The target is a DUF6265 domain-containing protein from Flavobacterium.

Target sequence: MKPKIILVCLVLASTLGCKKDHKTNETPKQHLLERADWLIGRWESKVDGAVMIEEWQKKNDSVFDGFSIVIAGKDTVFNEKISLEQHGDQLVYTVSVDGQNQEKPVPFKLALEREKELRFENMQHDYPKVIVYTNPQKDSLVASIAARNGDKQKFFRFAKVQ

Starting minibinder sequence: MAAAEAAFAGLSPSERRREQKQMKEDIIDRITQQYDKKLRSYIRKLREIKANGGDSAADKEEIKRIIRKMKQDKELFLRLMAILKADDQ

A model of the two together, with the target as the first chain:
């Protein structure tokens, strides 16, 4: 007569636990791009006659865009178009190897965000799979690229120029 | 000058020199890899055009010109970086 009440409680418990508790922890950020505001500006590095320049500008409320170049001697020998775009609850870093050739833009999704640190990942890309930006001091930027598990990690250090 | 120093701030003189040398090598490697990726893409495209048999001679010559220029640009870059290393900036 009374044992049948237990079934109802079991069904409710199983549906509550799987999705809500793992995913909804807090309200989705509508302004994720603001966490990257410290990227805005011009960043330069000089190493043995090679000059690296990375520049970021706010295009609108959902998009930062910029470029990454290397100058050796008087020649530009490396040029990438870069962007950071918010799509709903996702922040996507995109890089194009040639600024003229948009057929192969490579997206990297924000995987971790902390104060002054942004980690972007694309595990289906060959190399890099991981891009990290840190702002360890007000006028310092460190960009890194790596394969899986930090393999083949490379660091590019910049100072802010304006 | 002040900008270059801020990029390596917090490092001892010996650490800075090691990090600058490593960063130069990483820059060269990334640029070389970019040239090689582009070259492989155009070489593949040329192979595909040749295999199809009906392609315009102008299209083949354009791709060959691009490949020659990219090989030349890569070689020039590597020679320039070797000279700058020798100068010990």
């Amino acid at each position: 007569m009374k044992p049948k009440i237990i079934l109802v409680c079991l069904v409710l418990a199983s549906t509550l636990g799987c999705k809500k508790d793992h995913k909804t922890n807090e309200t989705p950020k509508q302004h994720l791009l603001e966490r990257a505001d410290w990227l805005i500006g011009r960043w330069e590095s000089k190493v043995d006659g090679a000059v690296m320049i990375e520049e970021w500008q706010k295009k609108n409320d959902s998009v930062f865009d910029g470029f990454s170049i290397v100058i050796a001697g008087k020649d530009t020998v490396f040029n990438e178009k870069i962007s950071l775009e918010q799509h709903g609850d996702q922040l996507v870093y995109t890089v194009s190897v040639d600024g003229q050739n948009q057929e192969k833009p490579v997206p990297f999704k924000l995987a971790l965000e902390r104060e002054k640190e942004l980690r972007f990942e694309n595990m289906q890309h060959d190399y890099p799979k991981v891009i990290v930006y840190t702002n360890p001091q007000k006028d310092s930027l460190v960009a890194s690229i790596a394969a899986r598990n930090g393999d083949k990690q490379k660091f590019f250090r910049f100072a802010k120029v304006q | 000058m002040a900008a270059a120093e801020a990029a390596f701030a917090g490092l001892s003189p010996s650490e800075r020199r090691r990090e600058q040398k490593q960063m130069k090598e990483d820059i060269i490697d990334r640029i070389t890899q970019q040239y090689d990726k582009k070259l492989r893409s155009y070489i593949r495209k040329l192979r595909e055009i040749k295999a199809n048999g009906g392609d315009s001679a102008a299209d083949k010559e354009e791709i060959k010109r691009i490949i020659r220029k990219m090989k030349q640009d890569k070689e020039l870059f590597l020679r320039l970086m070797a000279i700058l290393k020798a100068d010990d900036q």

Every structure and binding effect described here is computed, not measured.

The first variant, A6F/Q34M, is predicted to bind far worse than the starting design. Originally, A6 in the first helix makes a backbone hydrogen bond to target S140, and Q34 in the second lies against target F78. The variant cannot be placed reliably on the target, so neither substitution can be singled out.

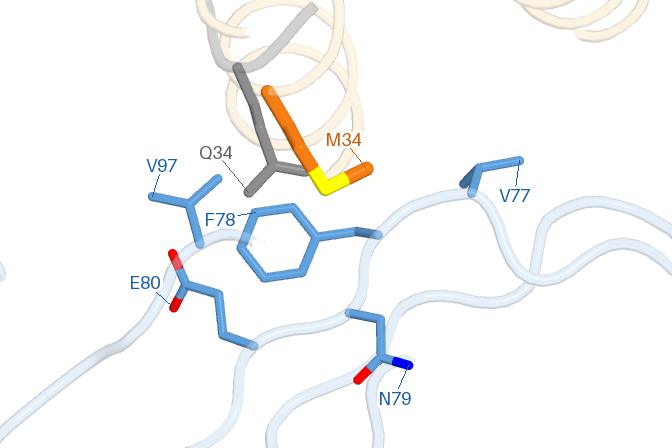
Q34M near target V77, F78 and N79, overlaid on the earlier pose, with the old side chain gray, the new one orange and target residues blue. Here and below, any dashes link polar atoms that lie close in one sampled model; the description keeps to bonds found in a majority of the models.

A3V/A7E ranks lower than the starting design, which remains the incumbent. Position 3 loses its faint contact with target A159 and V161. Position 7 leaves target R157 and F158 and instead hydrogen-bonds to target S45 and the K46 backbone. These polar contacts may not repay the lost packing.

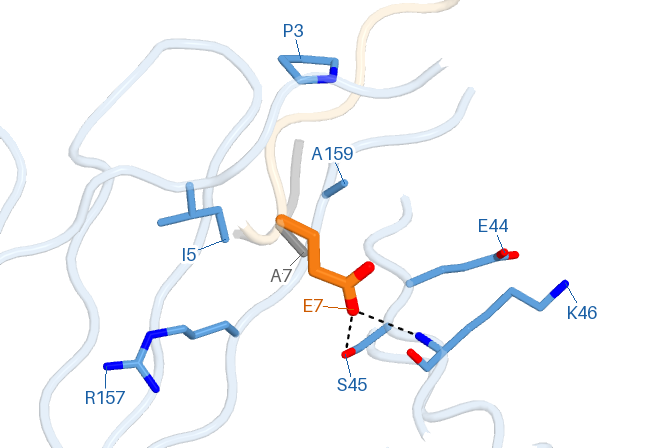
A7E with target E44, S45, K46 and R157.

With A3L/I31Y, predicted affinity decreases sharply, and no dependable binding mode emerges. A3 only grazes the target, whereas I31, in the second helix, rests on target V70 and F78. Tyrosine may be too bulky there, though the leucine could also contribute.

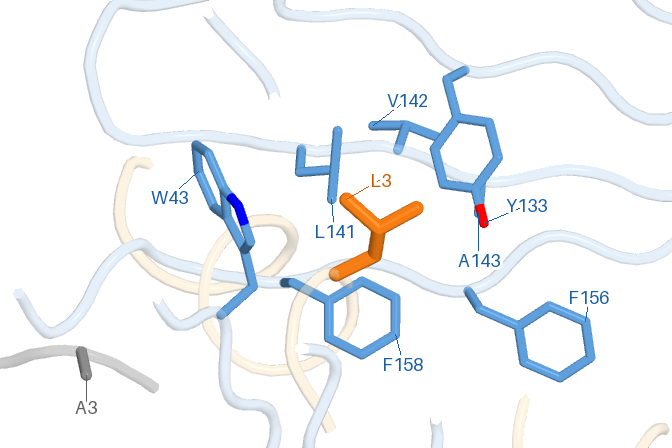
A3L overlaid on the earlier pose, with target L141, F156 and F158.

A6R/L80F is predicted to improve binding and becomes the incumbent. R6 trades the bond to target S140 for contact with target A159 and a hydrogen bond to the K160 backbone. In the third helix, L80 touched only target A72, while F80 also covers target G49 and G73. Glycines leave backbone exposed, which plausibly suits a flat ring. Either substitution could account for the gain.

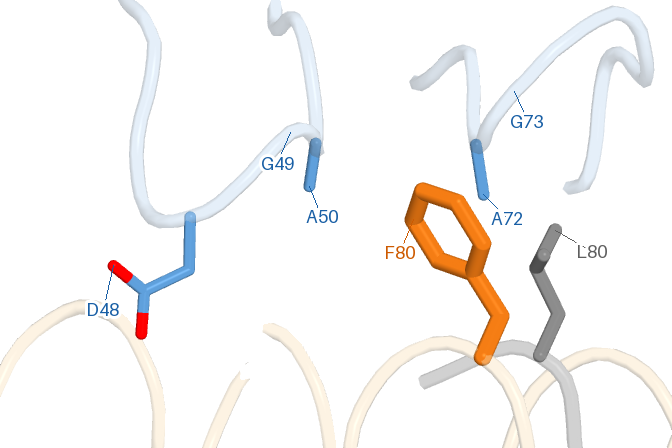
L80F with target G49, A72 and G73.

A4Q/Q34H underperforms the incumbent by a wide margin in silico. Q4 replaces alanine's packing against target S45 and K46 with a hydrogen bond to the K46 backbone, while H34 still meets target F78. Binder A3, A7 and F8 each lose a contact, suggesting that the first helix is unsettled, although histidine is not cleared of blame.

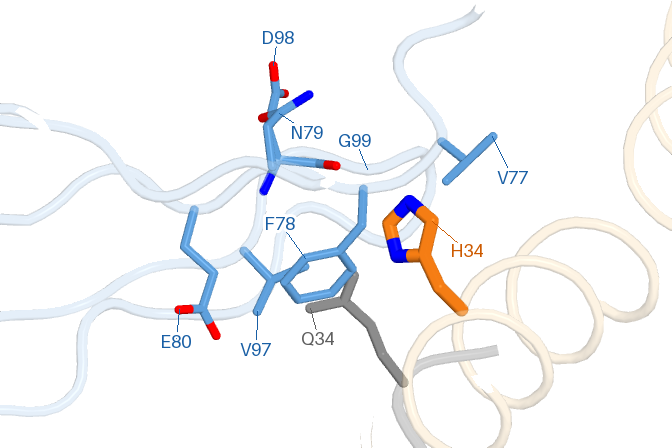
Q34H with target V77, F78 and N79.

Predicted affinity falls steeply for I27W/S41H, whose placement on the target is uncertain. In the incumbent, S41 makes no lasting contact, but I27 nestles among target V47, M52 and F156. Crowding of this hydrophobic patch by tryptophan is the likelier explanation.

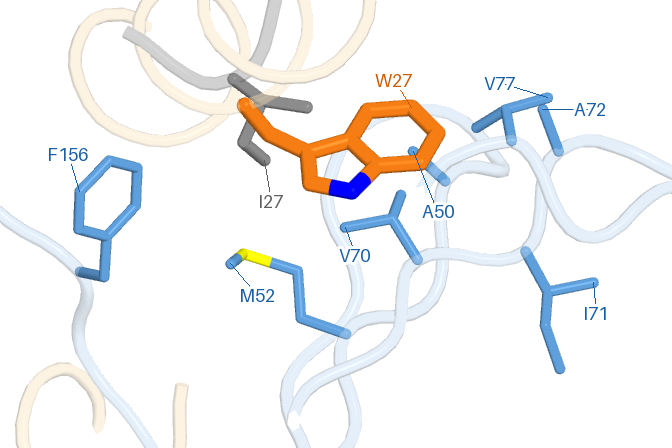
I27W overlaid on the earlier pose, with target A50, M52, V70 and F156.

R30L/D36E is predicted to bind better and takes over as the incumbent, retaining A6R/L80F. L30 gives up arginine's salt bridge to target E80 but keeps contact with target F78 and F156. An uncharged side chain may sit more comfortably between these rings. Nearby, binder I27 gains target A50, and Q34 hydrogen-bonds to the target V77 backbone. Position 36 has no stable contact before or after, though an indirect effect is possible.

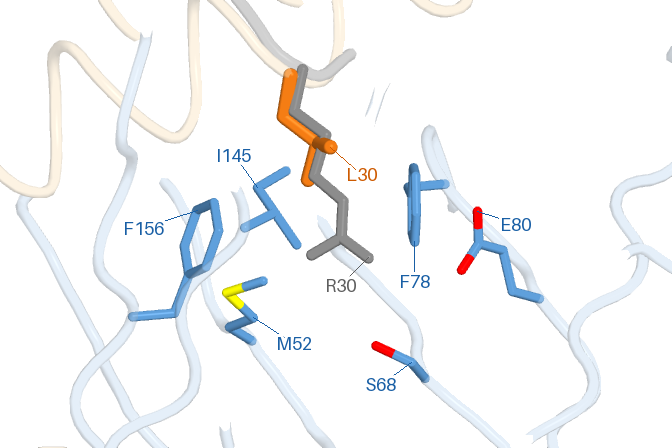
R30L with target F78, E80 and F156.

M1K/D26N is predicted to impair binding. Position 1 remains unengaged, and N26 keeps aspartate's contacts with target K154 and F156 and its hydrogen bond to the F155 backbone. These contacts do not explain the decline, but removing a negative charge beside target K154 might.

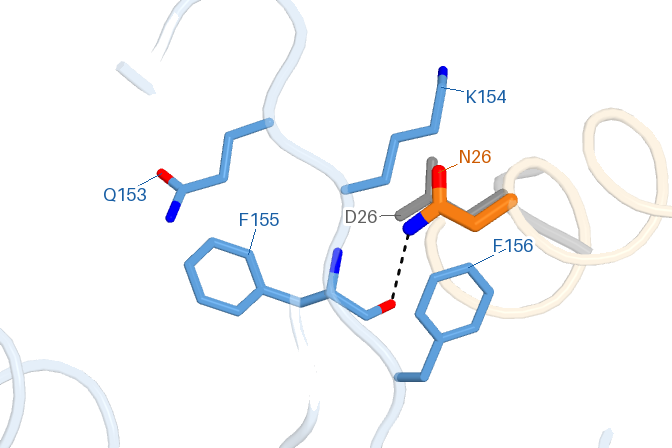
D26N with target K154, F155 and F156.

D29L/L30A also ranks below the incumbent. L29 only brushes target K154, against which aspartate rested, and A30 no longer reaches target F78 or F156. Binder D26 loses its hydrogen bond too. The smaller side chain at 30 probably leaves the aromatic patch uncovered, though the two effects cannot be separated.

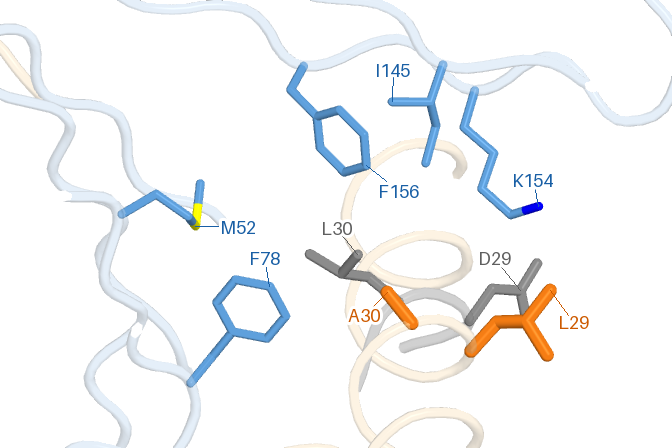
D29L/L30A with target F78, K154 and F156.

M1K/Q33A leaves predicted affinity essentially unchanged, and the incumbent stays. Alanine drops the contact between Q33 and target Y127, which therefore seems dispensable. K1 again makes no stable contact, and its apparent tolerance here points to D26N as the earlier liability.

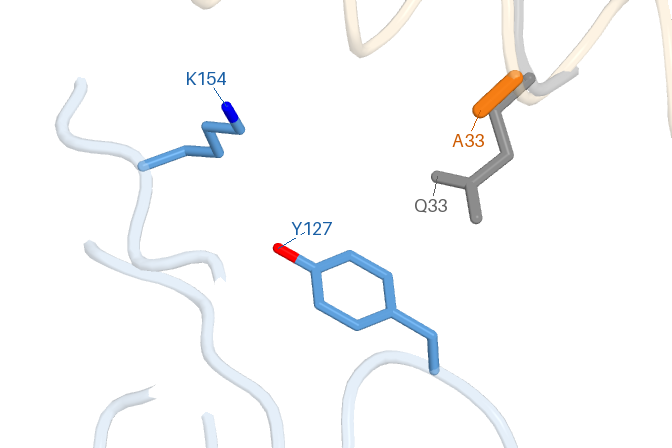
Q33A with target Y127 and K154.

Predicted affinity decreases with A3V/I31M. Position 3 shifts from target V161 to E44, and binder A4 loses its contacts with target E44 and S45 and its backbone hydrogen bond to K46. M31 keeps target V70 and F78 but loses V77. Valine may displace the first helix, or methionine may fit less snugly than branched isoleucine.

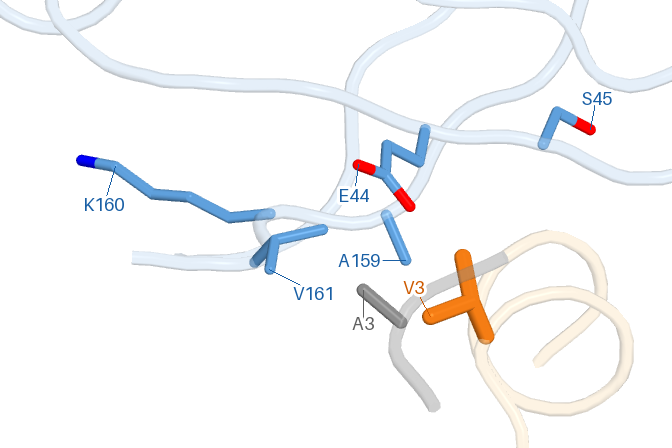
A3V with target E44, S45 and V161.

K38L/D87A ranks level with the incumbent and is not carried forward. L38 reaches target Q100, where lysine had no lasting partner, and A87 touches target D48 just as aspartate did. Elsewhere, binder F8 loses target V47, and K24 loses its salt bridge to target D48. Gains and losses may cancel, or each may matter little.

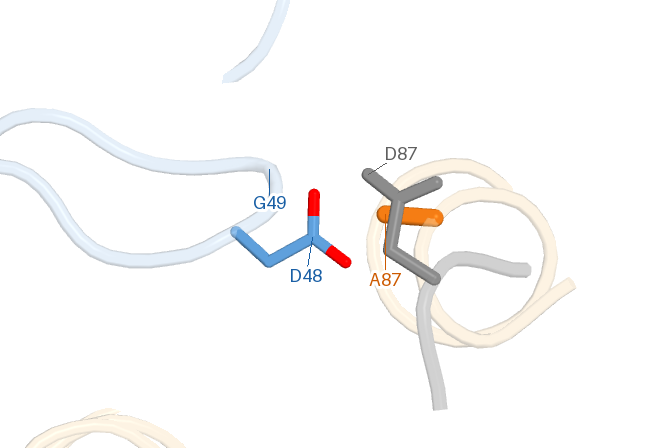
D87A with target D48 and G49.

F8H/K24V is predicted to impair binding severely. H8 gives up phenylalanine's contacts with target V47 and R157, while V24 keeps V47 but loses both packing and the salt bridge at target D48. Binder A3 and A4 also lose contacts. Since the previous variant shed that salt bridge without a net cost, weaker hydrophobic anchoring of the first helix is a plausible cause.

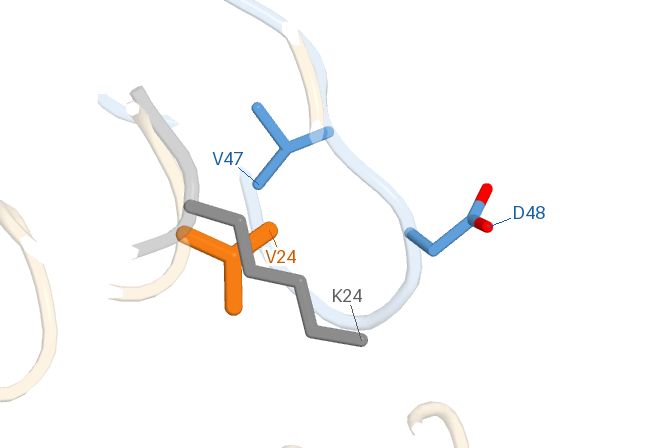
K24V with target V47 and D48.

For K37S/L84M, predicted binding is about the same, so the incumbent stands. Serine removes only a glancing contact with target H125, and M84 lies against target A50 as leucine did. Exchanging one hydrophobic side chain for another of similar size appears tolerated here.

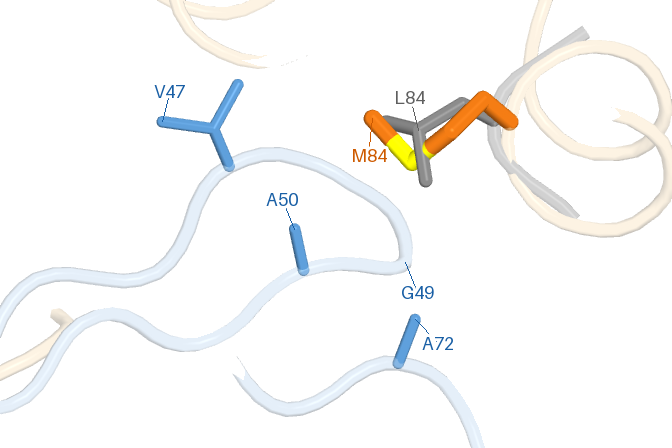
L84M with target V47, G49 and A50.

L30Y/Q33M performs on a par with the incumbent in silico and is not kept. Y30 retains target F78 and F156, adds I145 and hydrogen-bonds to target E80, while M33 keeps target Y127. However, binder I27, I31 and Q34 each lose a contact, perhaps offsetting what the larger ring adds.

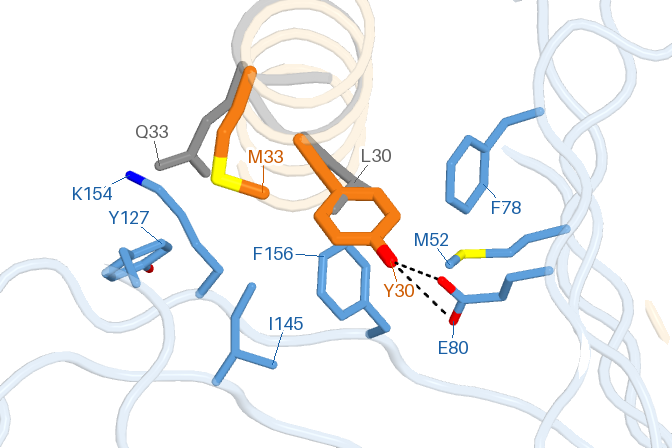
L30Y/Q33M with target F78, E80, Y127, I145 and F156.

The best design carries A6R/R30L/D36E/L80F. It is predicted to bind far better than the starting design, and its interface is modelled with confidence.

Final sequence: MAAAERAFAGLSPSERRREQKQMKEDIIDLITQQYEKKLRSYIRKLREIKANGGDSAADKEEIKRIIRKMKQDKELFLRFMAILKADDQ

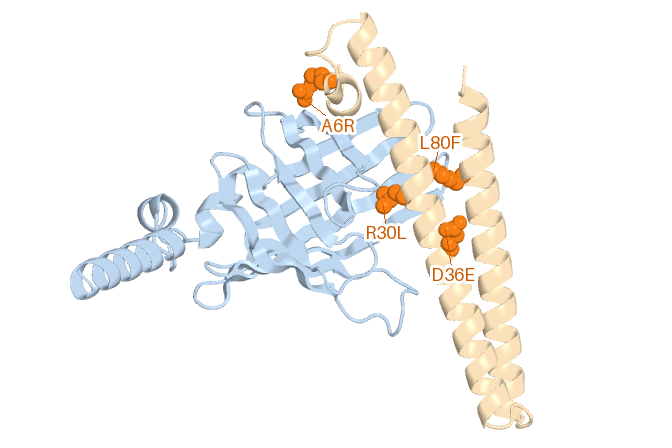
The final complex, with the target pale blue, the binder pale orange and the side chains that differ from the start as orange spheres.

The predictions favor a binder whose second helix covers the hydrophobic strand surface formed by target V47, M52, V70, F78 and F156. Binder M23, I27, L30 and I31 supply that cover. Isoleucine is preferred at 27 and 31, and position 30 appears to want a sizeable uncharged side chain, either leucine or tyrosine. Around this core, the favored pattern keeps binder D26 and D29 beside target K154, K24 beside target D48, E19 paired with target R157, and Q34 against target V77 and F78.

In the first helix, the predictions favor alanines at 3, 4 and 7, arginine at 6 reaching the target K160 backbone, and phenylalanine at 8 against target V47 and R157. In the third, they favor F80 against target A72 and V77, and accept leucine or methionine at 84. Binder positions 1, 33, 37, 38 and 87 look permissive.

The substitutions to avoid are large aromatics at 27 or 31, alanine at 30, loss of charge at 26, histidine at 8, and bigger side chains at the first helix's contacting alanines. Because every variant pairs two substitutions, these position-by-position preferences remain inferences.